# Editing a nanobody against elongation factor Tu

The target is elongation factor Tu from Gammaproteobacteria, possibly a single domain of it: MSFTILAEVEVIKVEHKDCLARFASGARPTISYKGLEVSGSSFASCAINLGDVEEAFPGDKLEIEIGFLNPELHESLMYVGLEFGLYAGPWMIAKGTVSLLSNSI

The starting binder is a nanobody: QVQLVETGGGLVQPGGSLRLSCTASGFTSSNPTMTWYRQAPGKQRELVAVIFSANGRTNYTDSVRGRFTISRDNTKNMVYLQMNSLKPEDTAVYYCNVLGNSSWGQGTQVTVSS

Modelled complex:
Amino acid sequence: MSFTILAEVEVIKVEHKDCLARFASGARPTISYKGLEVSGSSFASCAINLGDVEEAFPGDKLEIEIGFLNPELHESLMYVGLEFGLYAGPWMIAKGTVSLLSNSI
Amino acid sequence: QVQLVETGGGLVQPGGSLRLSCTASGFTSSNPTMTWYRQAPGKQRELVAVIFSANGRTNYTDSVRGRFTISRDNTKNMVYLQMNSLKPEDTAVYYCNVLGNSSWGQGTQVTVSS
């Protein structure tokens, strides 16, 4: 992953029997930005890294690292304070705010 | 259990420089994302700088960009914060941390005063 961010996230409880998503390092949710449109047919996959925490649970608030497989889709849209959601399929599993980006512009 | 020891703080005049050091141990990641935070009297702890595990890139909050440099020596489990062109508003207790760790070291006091 050539582009990463640090973000403050809150893990969301999904009350749906089909959602088995876990918020752990190595998970690959999709990301969707508040008020910004990425191509309507795709949300870019990202990889989360909780650092020295193995797993986080609904209600937890923590700083995490997020890496991107397709960084060109994200780099021009990203700025500190940007709000976003992380999704497992149709379900929002976390919401967050960008704290810092890798490298300054 | 993560242990964090910050050193290198002191009293310095405006425009001066200091180099902070952080010894971090007890973390499980081989190359963790490392951060520096600071807390001024009566204020909340704020993020200052990060060095990312994924690509080794660094970044800074706007108030210190161009003046502070975070770096690490993985062979010694050391993280550094080089602080140049110090201003009175940089006065704070500085803390390092490993991403994911919720406990804090004692910090190191930096005081910028004429």

Numbering runs sequentially along each chain, without an antibody scheme. Every structure and change in binding here comes from computation, not experiment.

The binder's Leu47, Val50 and Phe52 gather around the target's Leu6, while its CDR2 loop hydrogen-bonds to the target's Ser2, Asn49, Glu65 and Leu101. From CDR1, Thr28 bonds to the target's Asp52 and Thr33 to its Glu65. From CDR3, Leu99 lies against the target's Leu6, Gly51 and strand 63–65, with a backbone bond to Asp52. Each mutant is built on and compared with the incumbent, the best design so far.

## CDR3 beside the target's acidic residues

Binding is evaluated for G100R, which is predicted to hurt it badly. The binder's Gly100 only grazes the target's Leu50, Asp52 and Val53, and with arginine no reliable pose emerges. A long, charged side chain may fit poorly beside those hydrophobic residues, despite the acids nearby.

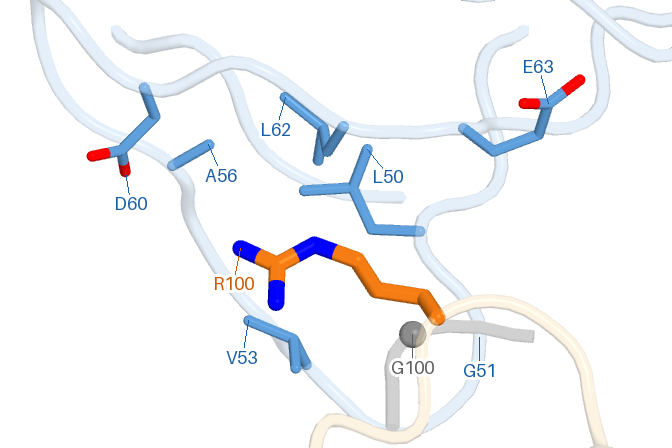
G100R near the target's Leu50, Val53 and Glu63, with the old side chain gray, the new one orange and target residues blue. Dashes in these pictures mark polar contacts in a single prediction; the text follows the consensus of the predictions, so the two can differ.

L99H and G100K on the binder: predicted binding is far below the incumbent's. Histidine replaces the leucine resting on the target's Leu6, and lysine again puts a positive charge at 100. The complex cannot be placed with certainty, and either edit could be responsible.

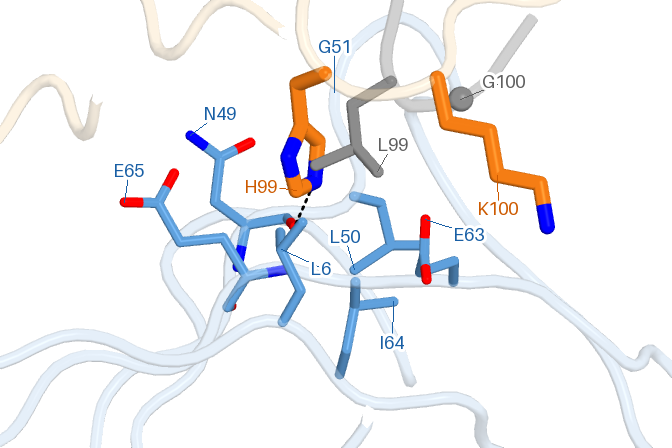
L99H and G100K beside the target's Leu6, Glu63 and Glu65.

## Polar contacts and the strand at Glu63–Glu65

The computed effect of R57L with N59L is a large reduction in binding. In the incumbent, the binder's Arg57 and Asn59 hydrogen-bond to the backbone of the target's Ser2 and Leu101, respectively. Leucine side chains can make neither bond, which may explain why the mutant finds no settled pose.

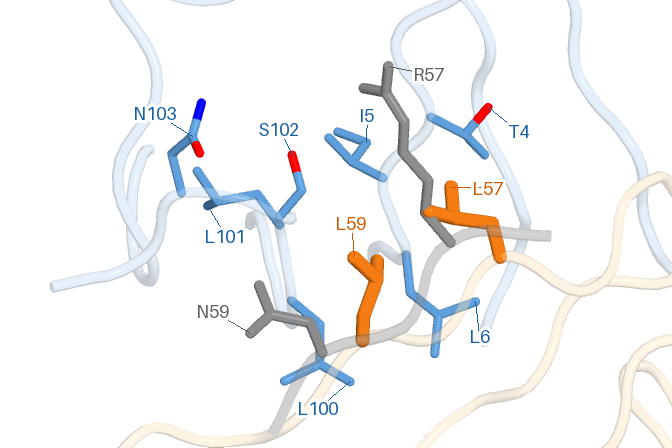
R57L and N59L near the target's Leu100, Leu101 and Ser102.

By the model's reckoning, T33N makes a much weaker binder than the incumbent, with no trustworthy pose. The binder's Thr33 hydrogen-bonds to the target's Glu65. Asparagine can donate such bonds too, so threonine's shorter reach and branched shape probably matter.

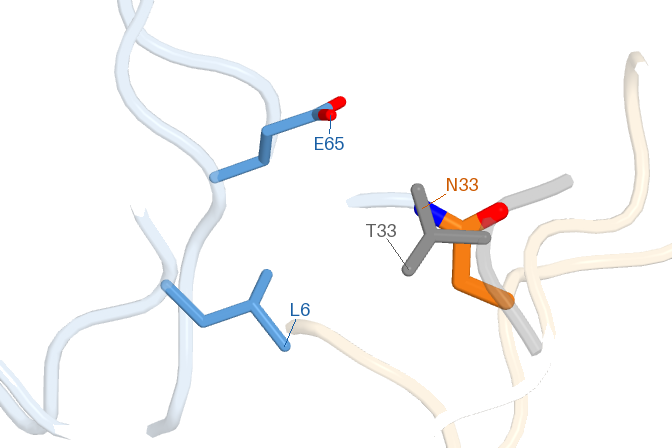
T33N beside the target's Leu6 and Glu65.

If L99P and G100L go ahead, the incumbent is expected to remain the better binder. Of leucine's contacts, Pro99 keeps only the target's Leu6, while the new Leu100 meets the target's Asn49, Glu63 and Ile64. The binder's Thr33 gains contact with Leu6 as its Leu47 and Val50 lose it, suggesting a disturbed hydrophobic core.

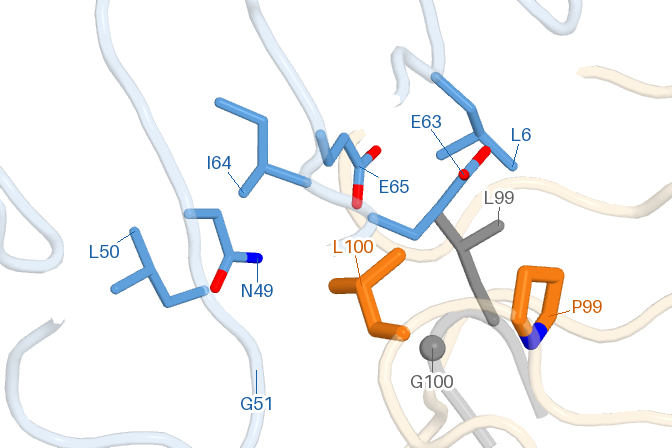
L99P and G100L near the target's Leu6, Glu63 and Ile64, with the old binder laid onto the new pose.

With T28I and T33N, the modelled complex seems far more loosely bound and has no dependable pose. Isoleucine removes the hydroxyl that the binder's Thr28 offers the target's Asp52. Since T33N alone is already costly, the isoleucine's share is unknown.

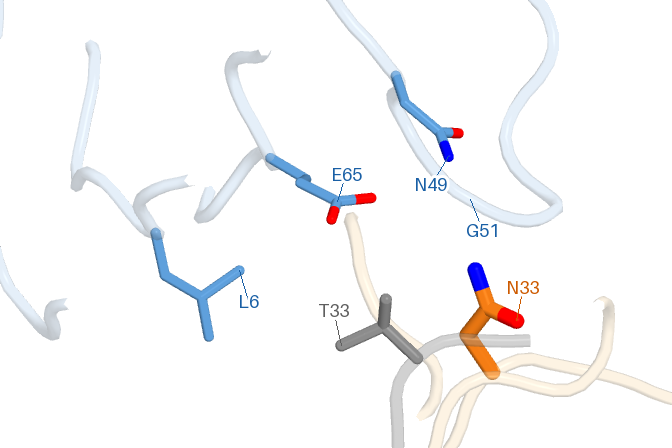
T33N near the target's Leu6, Asn49 and Glu65.

Next come T28R and N55Q, which together are predicted neither to help nor to hurt. The binder's Arg28 still bonds to the target's Asp52 and adds a salt bridge to its Glu54. Gln55, however, loses asparagine's bond to the target's Ser2, and the binder's Ala54 lets go of Glu65. Gains and losses may cancel, and the starting design stays.

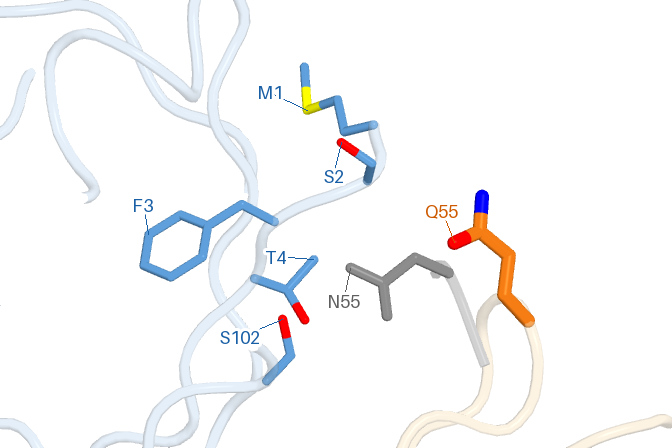
N55Q beside the target's Met1 and Ser2.

## Around the target's Leu6

L99P alone on the binder: predicted binding is up, and this mutant becomes the incumbent. Pro99 sits against the target's Leu6, Ile64 and Glu65. The backbone bond to Asp52 goes, as does the bond from the binder's Ser53 to Glu65, but Gly100 now pairs backbone to backbone with the target's Glu63. Proline may set the loop up for that pairing, and the earlier loss with L99P now points to its partner, G100L.

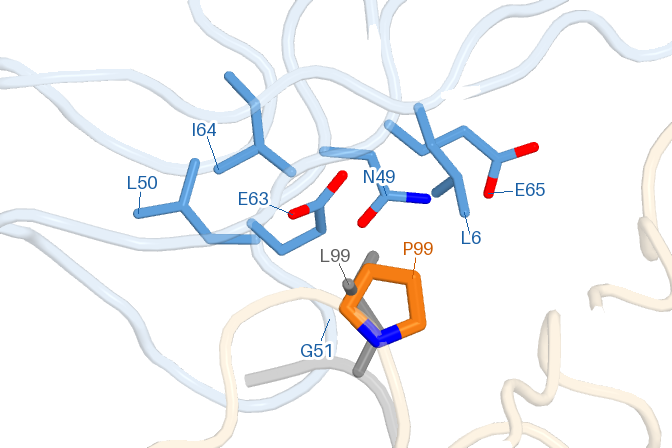
L99P beside the target's Leu6, Ile64 and Glu65.

The effect of F52Y, judged against this incumbent, is a steep predicted drop, with no credible pose. The binder's Phe52 nestles among the target's Ile5, Leu6, Leu101 and Ser102. Tyrosine adds only a hydroxyl, so this largely hydrophobic site seems to lack room or a partner for it.

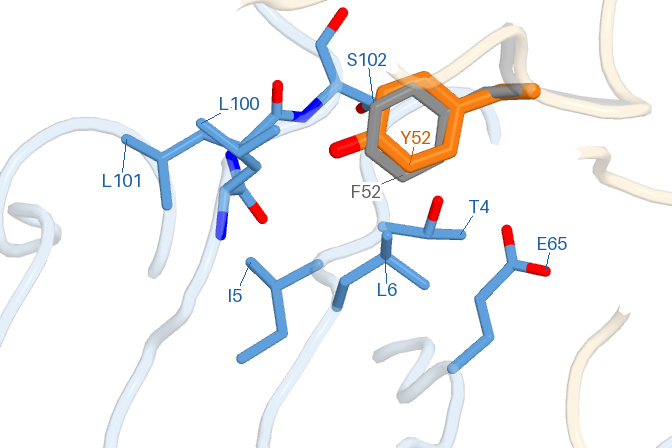
F52Y among the target's Ile5, Leu6 and Leu101, with the mutant laid onto the earlier design's pose.

The mutant carrying F52S and P99R is, by the model's reckoning, a far weaker binder. Serine removes the aromatic ring, and arginine brings bulk and charge where proline meets the target's Leu6 and Ile64. No clear pose remains to help separate their effects.

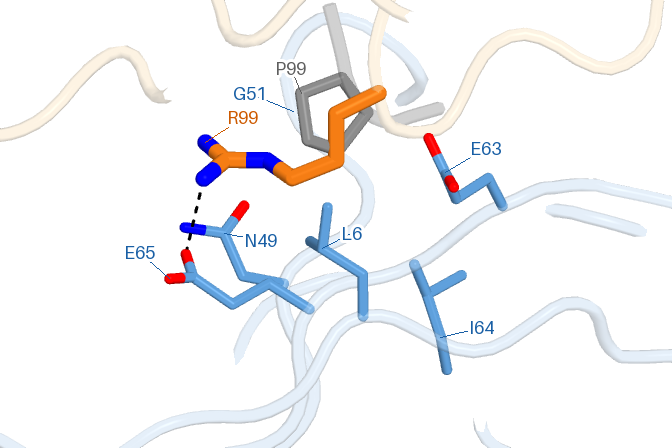
P99R near the target's Leu6, Ile64 and Glu65.

If P99L and G100P go ahead, the incumbent is predicted to be outperformed, so both are kept. The restored Leu99 touches the target's Leu6 and Glu63. Pro100 trades glycine's backbone bond for contact with the target's Leu50, Val53 and Ile64, and the binder's Phe52 gains the target's Glu65 and Leu100. Only G100P now separates this design from the start, so the net gain belongs to proline, whose compact, nonpolar ring probably suits that patch.

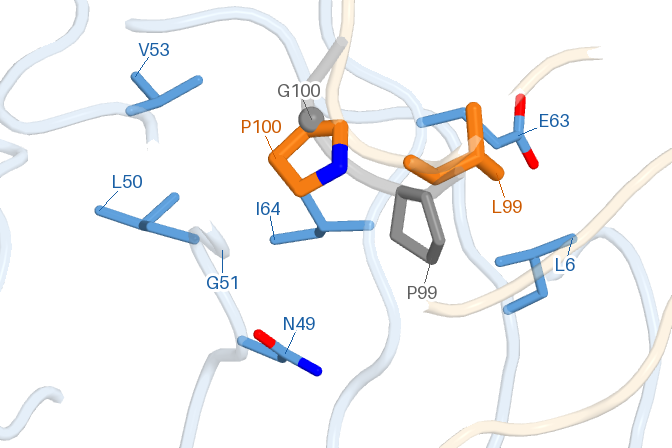
P99L and G100P beside the target's Leu6, Leu50, Val53 and Ile64.

## The rim and the hydrophobic patches

With A54H and R57Q, the predicted complex seems much less tightly bound. The binder's Ala54 touches the target's Thr4 and bonds through its backbone to Glu65, whereas histidine bonds to Ser2 instead. Position 57 makes only glancing contact either way. The binder's Asn55 also loses its bonds to the target's Ser2 and Ser102, so the larger histidine may be displacing the loop, though it is not tested alone.

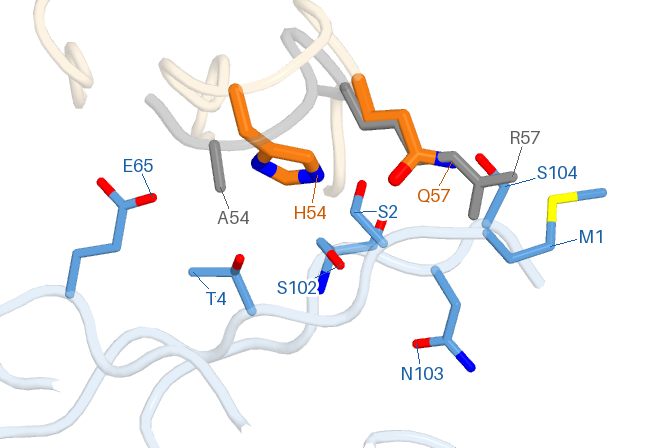
A54H and R57Q near the target's Ser2, Thr4 and Ser102.

F52Y is evaluated with P100N, and the pair is predicted to hurt binding severely, leaving no reliable pose. Asparagine puts a polar amide where proline covers the target's Leu50, Val53 and Ile64, but the tyrosine could account for the loss by itself.

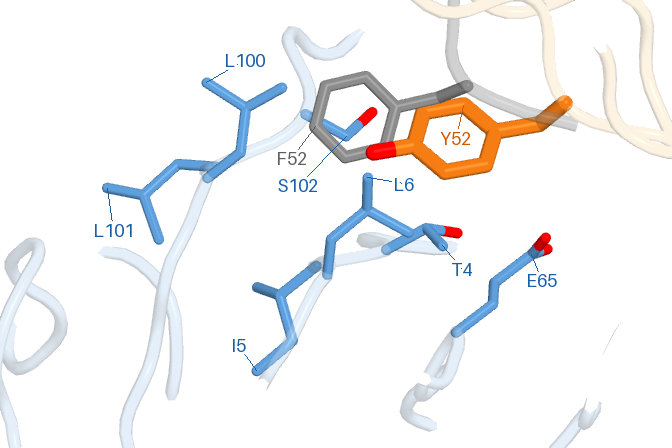
F52Y among the target's Leu6, Leu100 and Leu101.

L99D on the binder: computed binding is sharply down, and the pose is unresolved. Leucine rests on the target's Leu6 and Glu63. Aspartate would put a negative charge against a hydrocarbon side chain and another acid, probably a poor match for both.

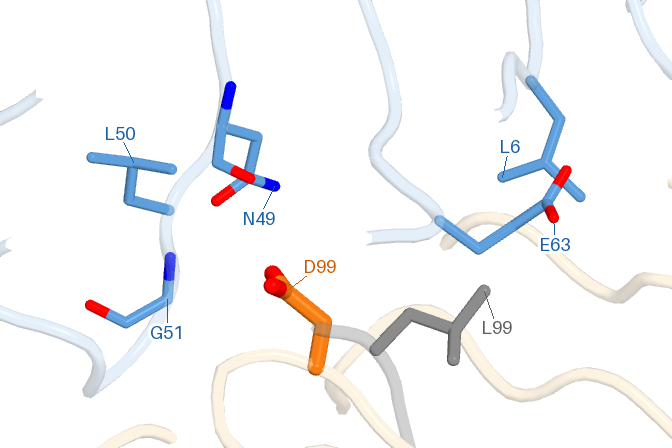
L99D near the target's Leu6 and Glu63, with the mutant laid onto the earlier design's pose.

The predicted effect of S29D is a large reduction, without a convincing pose. The binder's Ser29 merely brushes the target's Asp52, so lost contact explains little. Repulsion between the two aspartates is a plausible cause.

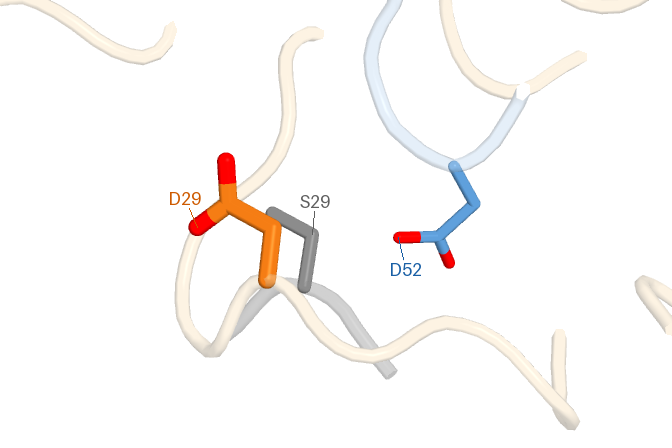
S29D beside the target's Asp52.

## The Glu63 edge and CDR2

By the model's reckoning, G26K with L99N gives a stronger binder, which takes over as incumbent. The binder's Asn99 exchanges leucine's packing for a hydrogen bond to the backbone of the target's Glu63. Its Arg57 and Asn59 gain contact with the target's Met1 and Leu100, while Thr28 loses its backbone bond to Asp52. Position 26 has no lasting target contact before or after, so asparagine is the likelier contributor, though neither edit is isolated.

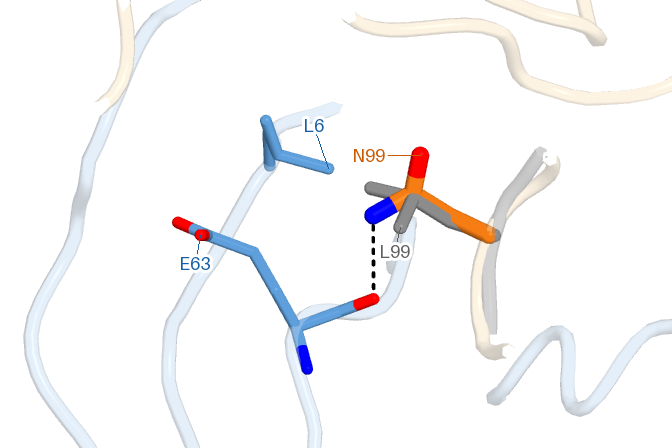
L99N beside the target's Leu6 and Glu63.

If F52W and S53R go ahead, the incumbent is expected to bind far better than the mutant, which adopts a different pose. The binder's Trp52 meets only the target's Leu6 and Gly51. Arg53 forms a salt bridge with the target's Asp52 in place of serine's backbone bond to Glu65. That bridge apparently cannot repay the loss of phenylalanine's broad contact.

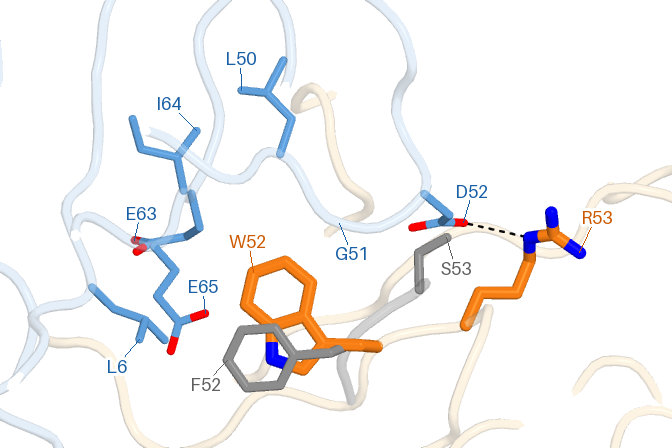
F52W and S53R near the target's Leu6, Gly51 and Asp52, with the old binder laid onto the new pose.

With N99A, the modelled complex seems much more loosely bound. Alanine cannot make asparagine's bond to the target's Glu63 and scarcely reaches Leu6. The binder's Ser53 and Ala54 also lose their backbone bonds to the target's Glu65, though Ser53's side chain picks one up. Position 99 appears to need either real packing or a well-placed neutral hydrogen-bonding group.

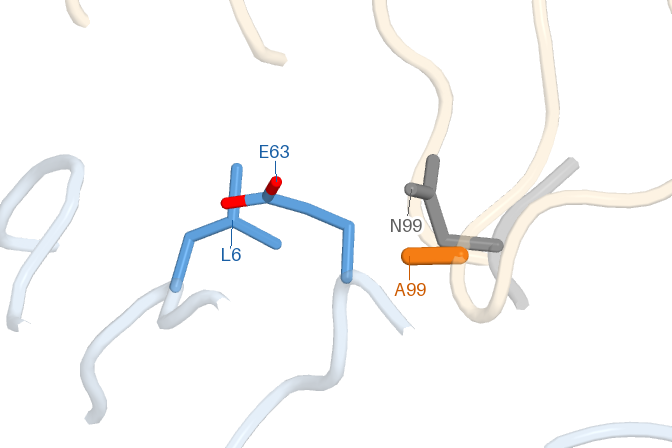
N99A beside the target's Leu6 and Glu63.

## What the target wants

The best design carries G26K, L99N and G100P, and is predicted to bind far better than the start, with a well-defined interface: QVQLVETGGGLVQPGGSLRLSCTASKFTSSNPTMTWYRQAPGKQRELVAVIFSANGRTNYTDSVRGRFTISRDNTKNMVYLQMNSLKPEDTAVYYCNVNPNSSWGQGTQVTVSS

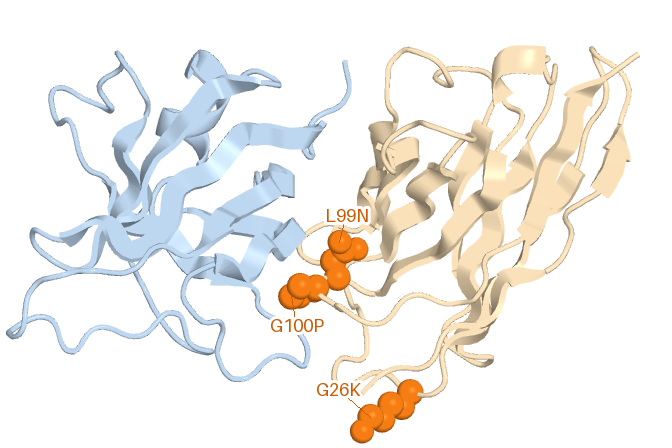
The final complex, with the target pale blue, the binder pale orange and side chains differing from the start as orange spheres.

The predictions favor a hydrophobic core of binder Leu47, Val50 and Phe52 over the target's Leu6 and Leu100, with proline at binder position 100 covering the target's Leu50, Val53, Leu62 and Ile64. At binder position 99 they favor asparagine bonded to the backbone of the target's Glu63, as modelled alongside Lys26 and Pro100. Leucine also serves there, as does proline next to Gly100.

Around this core, they favor keeping the binder's small and polar residues: Thr33, Ser53 and Ala54 toward the target's Glu65, Thr28 toward Asp52, and Asn55 and Asn59 toward the target's chain ends. On the binder, they argue against tyrosine at 52, asparagine at 33, aspartate at 29 or 99, alanine at 99 and arginine at 100. Although the site is acidic, a new salt bridge is no guarantee of better predicted binding.